Mutations in a minibinder against a cupin domain-containing protein

Target, a cupin domain-containing protein: MAQEYIKFNDTIIHQPDEFSESFASTSTNDSGRTQDGVAHNTFMFTVENFSFKATHMHPWESAQIMQMIVGQQRFKAHYFSPYYGAWRDDYFYVSQGSISAKTLELGAEDLTDLSFNMICINPL

Starting binder: HHPSEEEEEERRKLLQKAKQIVLEFLVVGTKKSEENEELKEEFKKAFKAALKLGISEEEIKEYVKKKNEEVYEILLKLLKEMAKQ

All structures and binding effects described here were inferred by computation, and none was observed in an experiment.

1. Leu14Ile, in the binder's first helix, was predicted to bind far more weakly than the starting design, which remained the parent. Leu14 had rested against the target's Met66, Val70 and Gly97, whereas the mutant could not be placed reliably on the target. Isoleucine is just as hydrophobic but branches closer to the backbone, so this site probably selects for shape as well as greasiness.

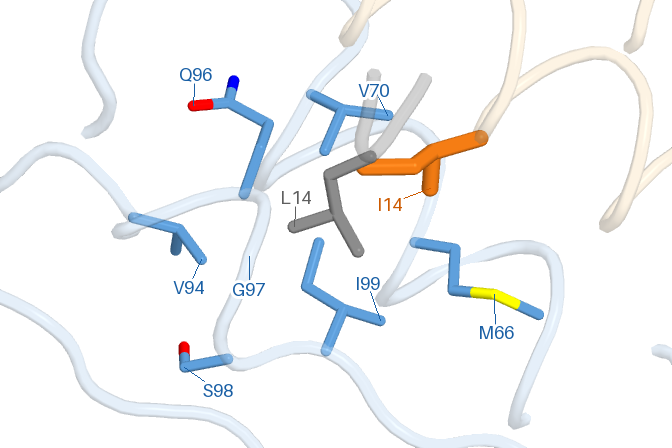
Leu14Ile near the target's Met66, Val70 and Gly97, with the old side chain gray, the new one orange and target residues blue. The close-ups each come from a single predicted structure, whose polar contacts are dashed; the text goes by what most predictions agree on, which may be fewer bonds.

2. Ala46Asn, in the second helix, was expected to help, and this mutant became the parent. Alanine had only leaned on the target's Trp60; asparagine hydrogen-bonded to that residue's backbone and also reached Pro59. A small amide able to satisfy a backbone group plausibly explained the gain, which came despite the binder's Glu10 losing a hydrogen bond to the target's Gln96.

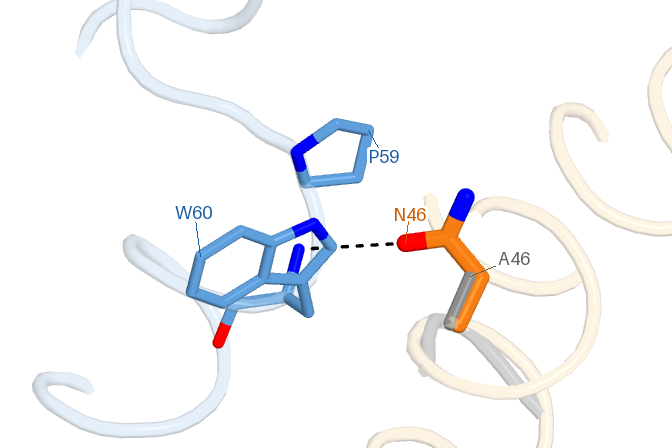
Ala46Asn beside the target's Pro59 and Trp60, with the old binder laid onto the new pose.

3. Glu10Ser, Leu15Gly and Lys32Leu, all in the first helix, had a strongly negative predicted effect and were dropped. No dependable complex emerged. Glu10 had only grazed the target's Ser95, but Leu15 had covered Val70, and Lys32 had met Leu106, hydrogen-bonded to the Ala108 backbone and formed a salt bridge with Asp110. Glycine removes a hydrophobic side chain and loosens helices, while leucine cannot pair with an acid. Either could have been responsible.

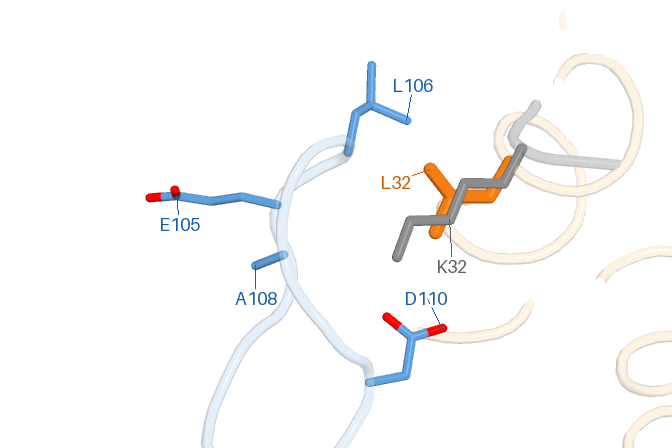
Lys32Leu laid onto the parent's pose, near the target's Leu106, Ala108 and Asp110.

4. The mutant carrying Leu14Trp, Phe25Asn and Leu53Phe was predicted to bind much worse, so the parent stayed. Its position on the target was uncertain. Leu14 had fitted against the target's Met66 and Gly97 to Ile99, Phe25 had spanned Pro59, Ala101, Leu104, Asp110 and Thr112, and Leu53, in the second helix, had touched Ala63 and Gln67. Larger rings may have crowded positions 14 and 53, and asparagine could hardly cover the same area as Phe25, but these effects were not separated.

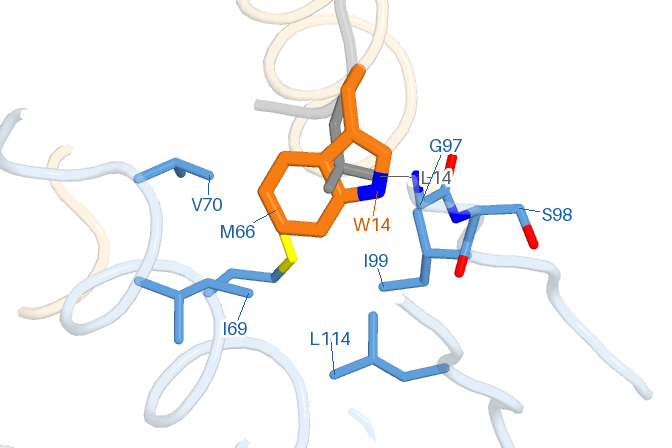
Leu14Trp laid onto the parent's pose, among target residues including Met66, Gly97 and Ile99.

5. With Glu10Asn, Val22Leu and Glu24Lys in its first helix, the binder was predicted to bind much more tightly, and this mutant became the parent. Asn10 lay against the target's Gln96, where glutamate had merely brushed Ser95. Leu22 reached the target's Pro59, whereas valine had scarcely met Ala63. Lys24 gave up glutamate's contact with the target's Leu104, and elsewhere the binder's Glu42 gained a hydrogen bond to the target's His58. Better hydrophobic coverage of the proline was a reasonable explanation, though no mutation could be credited individually.

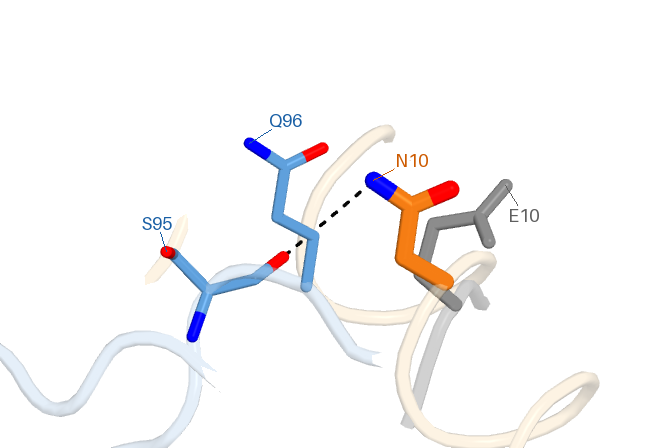
Glu10Asn beside the target's Ser95 and Gln96.

6. Glu7Asp, early in the first helix, left predicted binding about the same and was not kept. The shorter acid stayed against the target's Ser95 but no longer reached Tyr93, and small gains and losses appeared elsewhere. The extra length of glutamate seemed to contribute little here.

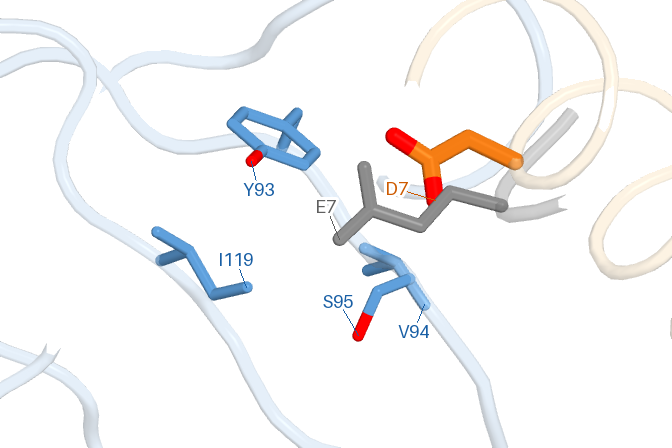
Glu7Asp near the target's Tyr93, Val94, Ser95 and Ile119.

7. Together, Leu14Glu, Asn46Ser and Lys52Ile were expected to hurt greatly, and the parent was retained. The mutant had no well-defined binding position. Glutamate put a charge where Leu14 had met the target's Met66 and Ile99, a likely cost in such nonpolar surroundings. Serine may also have been too short to reproduce the hydrogen bond from Asn46 to the target's Trp60 backbone. Lys52, in the second helix, had only skimmed the target's Gln67, making it a less obvious suspect.

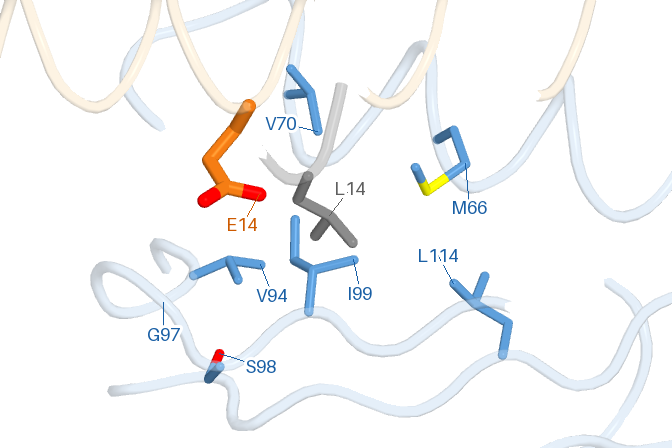
Leu14Glu among target residues including Met66, Val70 and Ile99.

8. For Ile21Pro, Lys32Gln and Ala49Glu, the predicted effect was strongly negative, and none was carried forward. The complex could not be modelled with confidence. Ile21 had lain along the target's strand from Ile99 to Ala101, and proline would be expected to disrupt the first helix at that point. Glutamine lacked the charge for the salt bridge to the target's Asp110, while glutamate added bulk and charge where Ala49 had sat against the target's Trp60. Any of these could have contributed.

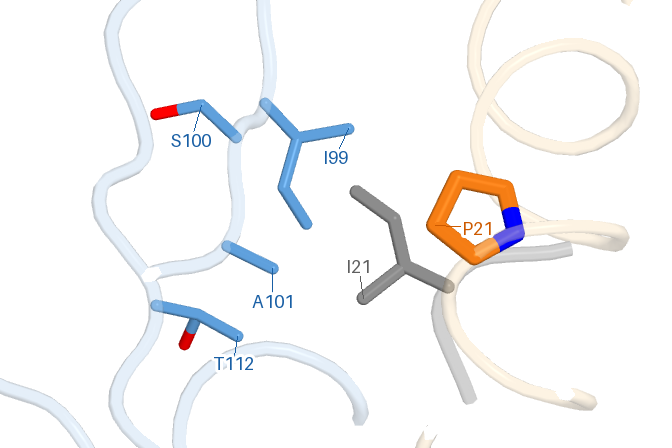
Ile21Pro laid onto the parent's pose, near the target's Ile99, Ser100, Ala101 and Thr112.

9. A mutant combining Glu7Asp, Gln16Arg and Asn46Asp was predicted to bind far worse and was set aside. It gave no trustworthy arrangement with the target. Glu7Asp had been neutral alone, and Gln16, in the first helix, had made no lasting contact, so suspicion fell on Asn46Asp. Aspartate resembles asparagine in shape, but its side chain is charged and cannot donate a hydrogen bond, which may matter beside the target's Trp60 backbone.

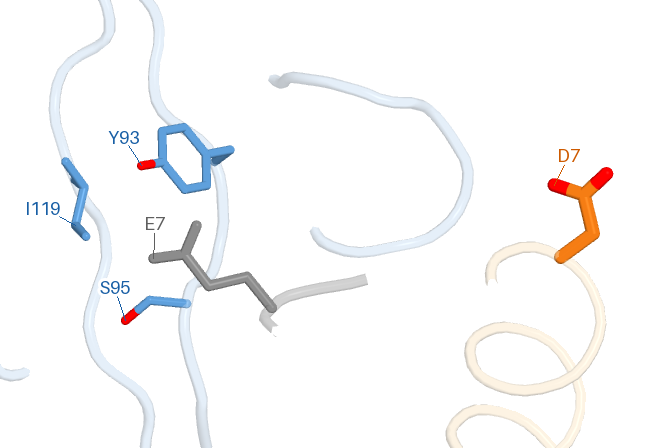
Glu7Asp laid onto the parent's pose, near the target's Tyr93, Ser95 and Ile119.

10. Glu7Gly made essentially no difference to predicted binding, and the parent stood. Glutamate had rested on the target's Tyr93 and Ser95, while glycine only brushed Val94 and Ser95. Nearby, the binder's Arg11 gained a hydrogen bond to the target's Val94 backbone. Either the side chain at position 7 supplied little, or this adjustment made up for its loss.

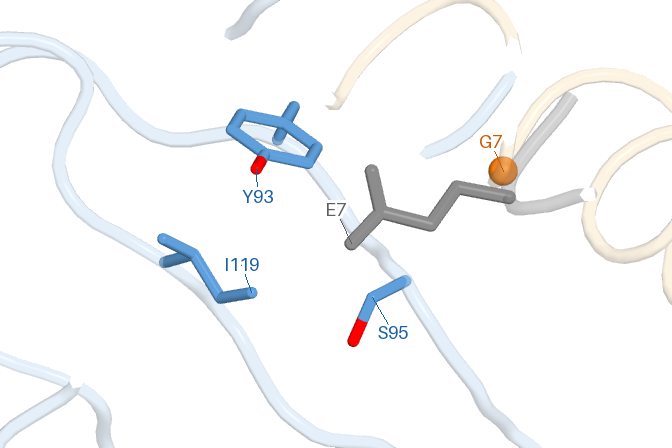
Glu7Gly near the target's Tyr93, Ser95 and Ile119.

11. Asn46Tyr was predicted to bind much more weakly and was discarded. Tyrosine touched the target's Pro59 and Leu106 but lost asparagine's contact and backbone hydrogen bond with Trp60. The binder also lost the salt bridge from Lys32 to the target's Asp110 and the hydrogen bond from Glu42 to the target's His58. The large ring apparently disturbed a cluster of polar interactions that its new contacts could not replace.

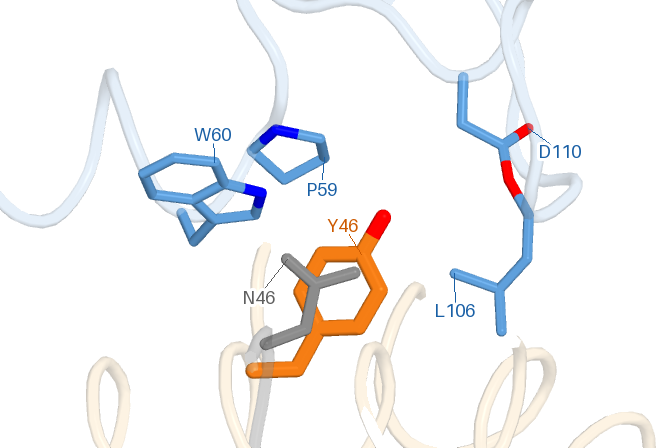
Asn46Tyr among the target's Pro59, Trp60, Leu106 and Asp110.

12. Glu7Asp, Thr30Ala and Leu39Tyr had a positive predicted effect, and this mutant became the parent. Asp7 met the target's Tyr93 and Ser95, as glutamate had. Positions 30 and 39, in the first and second helices, made no lasting target contact before or after. Elsewhere, the binder's Arg11 gained a hydrogen bond to the target's Val94 backbone, and Lys24 and Phe25 reached the target's Leu104 and Thr103, respectively, while some other contacts lapsed. Since Glu7Asp alone had been neutral, an indirect effect of the other mutations was possible, but the contacts did not settle the cause.

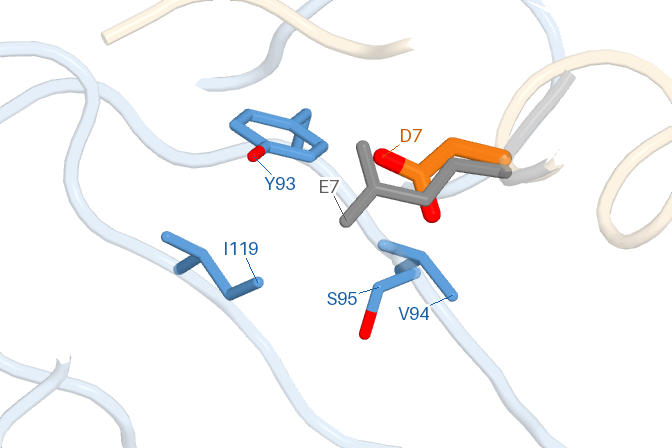
Glu7Asp beside the target's Tyr93, Val94, Ser95 and Ile119.

13. Asp7Gln was expected to hurt, and Asp7 was retained. Glutamine touched the same target residues, Tyr93 and Ser95, so its own contacts did not explain the result. Its neighbors did shift: the binder's Asn10 lost a hydrogen bond to the target's Ser95 backbone, and Arg11 traded the backbone of Val94 for those of Val70 and Gln72. Given that glycine had been tolerated here, this rearrangement seemed a likelier cause than the loss of charge itself.

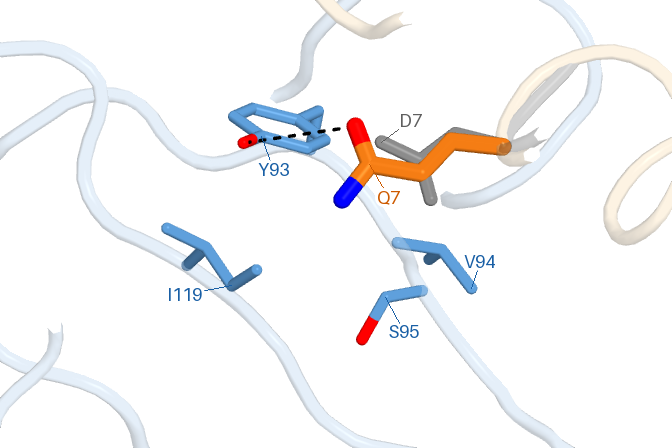
Asp7Gln near the target's Tyr93, Val94, Ser95 and Ile119.

14. The Leu22Gln mutant was predicted to bind worse than the parent and was not adopted. Glutamine still lay against the target's Pro59, hydrogen-bonded to its backbone and also reached Ala63. Farther along the interface, however, the binder's Asn10 and Arg11 lost their hydrogen bonds to the target's Ser95 and Val94, with Arg11 turning to Val70. A new hydrogen bond need not repay the cost of stripping water from an amide, and leucine probably suited the nonpolar proline ring better.

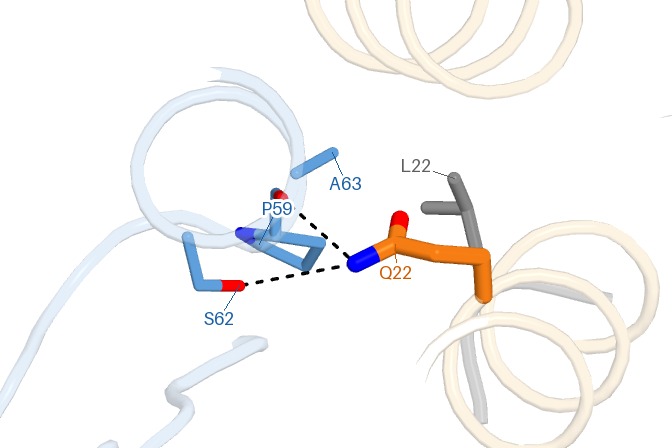
Leu22Gln beside the target's Pro59, Ser62 and Ala63.

15. Ala18Glu, in the middle of the first helix, was predicted to bind far more weakly, leaving the parent unchanged. Alanine had nestled against the target's Met66 and Ile99; with glutamate, no convincing complex was found. This close, hydrophobic contact probably offered neither room for a longer side chain nor a partner for its charge.

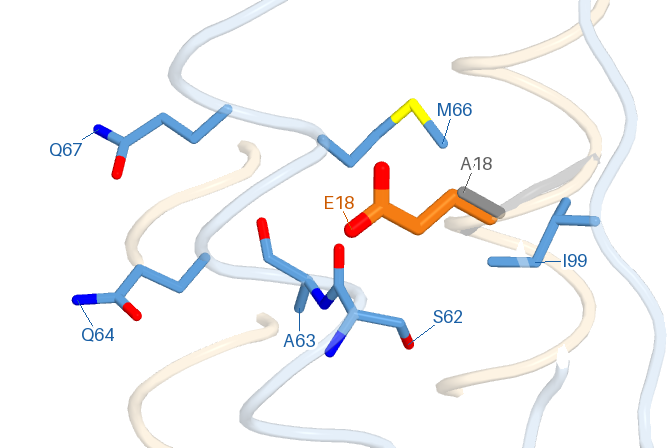
Ala18Glu laid onto the parent's pose, among target residues including Ala63, Met66 and Ile99.

16. The predicted effect of Leu22Gly, Glu42Ser and Lys52Ser was strongly negative, and the parent was kept. Glycine lost leucine's contact with the target's Pro59. In the second helix, Ser42 only grazed the target's Trp60, where glutamate had hydrogen-bonded to both His58 and Trp60. The binder's Lys24 and Phe25 also came away from the target's loop around Leu104. A new hydrogen bond from the Ser52 backbone to the target's Gln67 did not compensate. The shortened side chains at 22 and 42 were the likely causes, in unknown proportion.

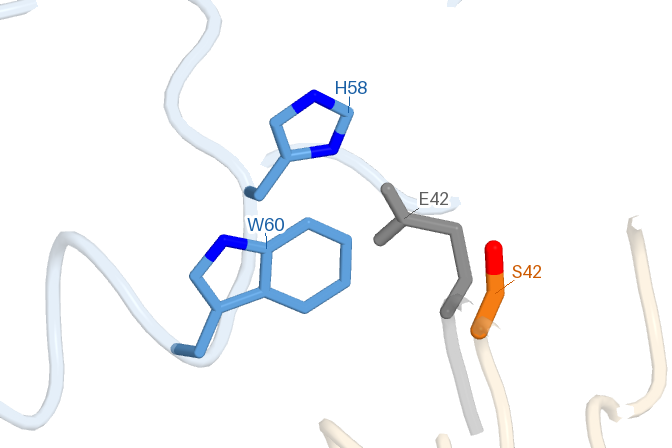
Glu42Ser near the target's His58 and Trp60.

17. Asn10Tyr, Asn46Asp and Ala49Gln were together expected to hurt badly and were not kept. The mutant's placement was unreliable. Asn10 had hydrogen-bonded to the target's Ser95 backbone and Asn46 to the Trp60 backbone, while Ala49 had sat against Trp60. Tyrosine and glutamine may have been too bulky, and aspartate again removed the amide at position 46. The result agreed with the earlier Asn46Asp mutant, although that mutation was never tested alone.

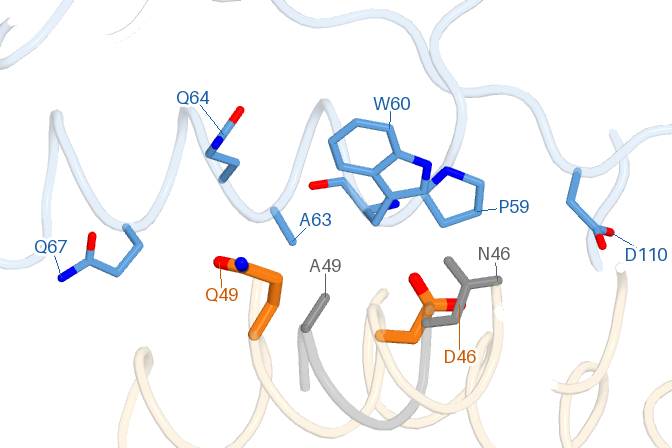
Asn46Asp and Ala49Gln among target residues including Pro59, Trp60, Ala63 and Gln67.

The best design was mutant 12, which carried Glu7Asp, Glu10Asn, Val22Leu, Glu24Lys, Thr30Ala, Leu39Tyr and Ala46Asn. It was predicted to bind far better than the starting design, and its interface was modelled with confidence.

Final binder: HHPSEEDEENRRKLLQKAKQILLKFLVVGAKKSEENEEYKEEFKKNFKAALKLGISEEEIKEYVKKKNEEVYEILLKLLKEMAKQ

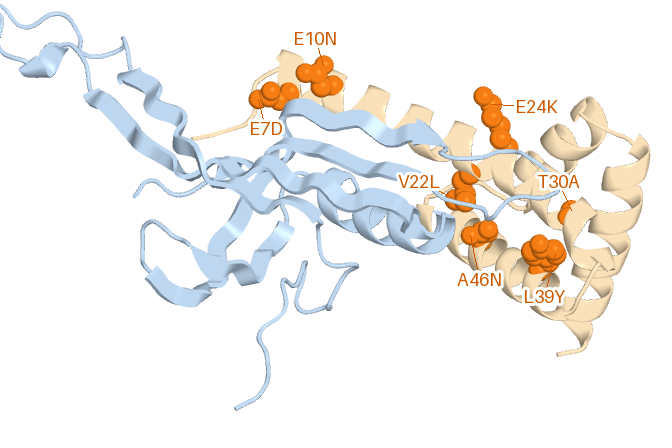
The final complex, with the target pale blue, the binder pale orange and side chains that differ from the start as orange spheres.

Against this target, the predictions favored a closely fitted hydrophobic face on the binder's first helix: leucine at 14 and a small alanine at 18 against the target's Met66 and Ile99, and leucine at 22 against Pro59. Leu15, Ile21 and Phe25 extended that face in the models, although they were changed only in combinations.

Around the target's His58 and Trp60, the predictions favored a small neutral amide at binder position 46 and, on less direct evidence, Glu42 and a compact Ala49. Mutants that replaced Lys32, the partner of the target's Asp110, also fared poorly, though always alongside other mutations. At the other end, Asn10 and Arg11 hydrogen-bonded to the target's backbone, while position 7 accepted glutamate, aspartate or glycine but did worse with glutamine.

The changes most clearly disfavored by the predictions were isoleucine at 14, a long charged side chain at 18, a polar replacement for Leu22 and a bulky ring at 46.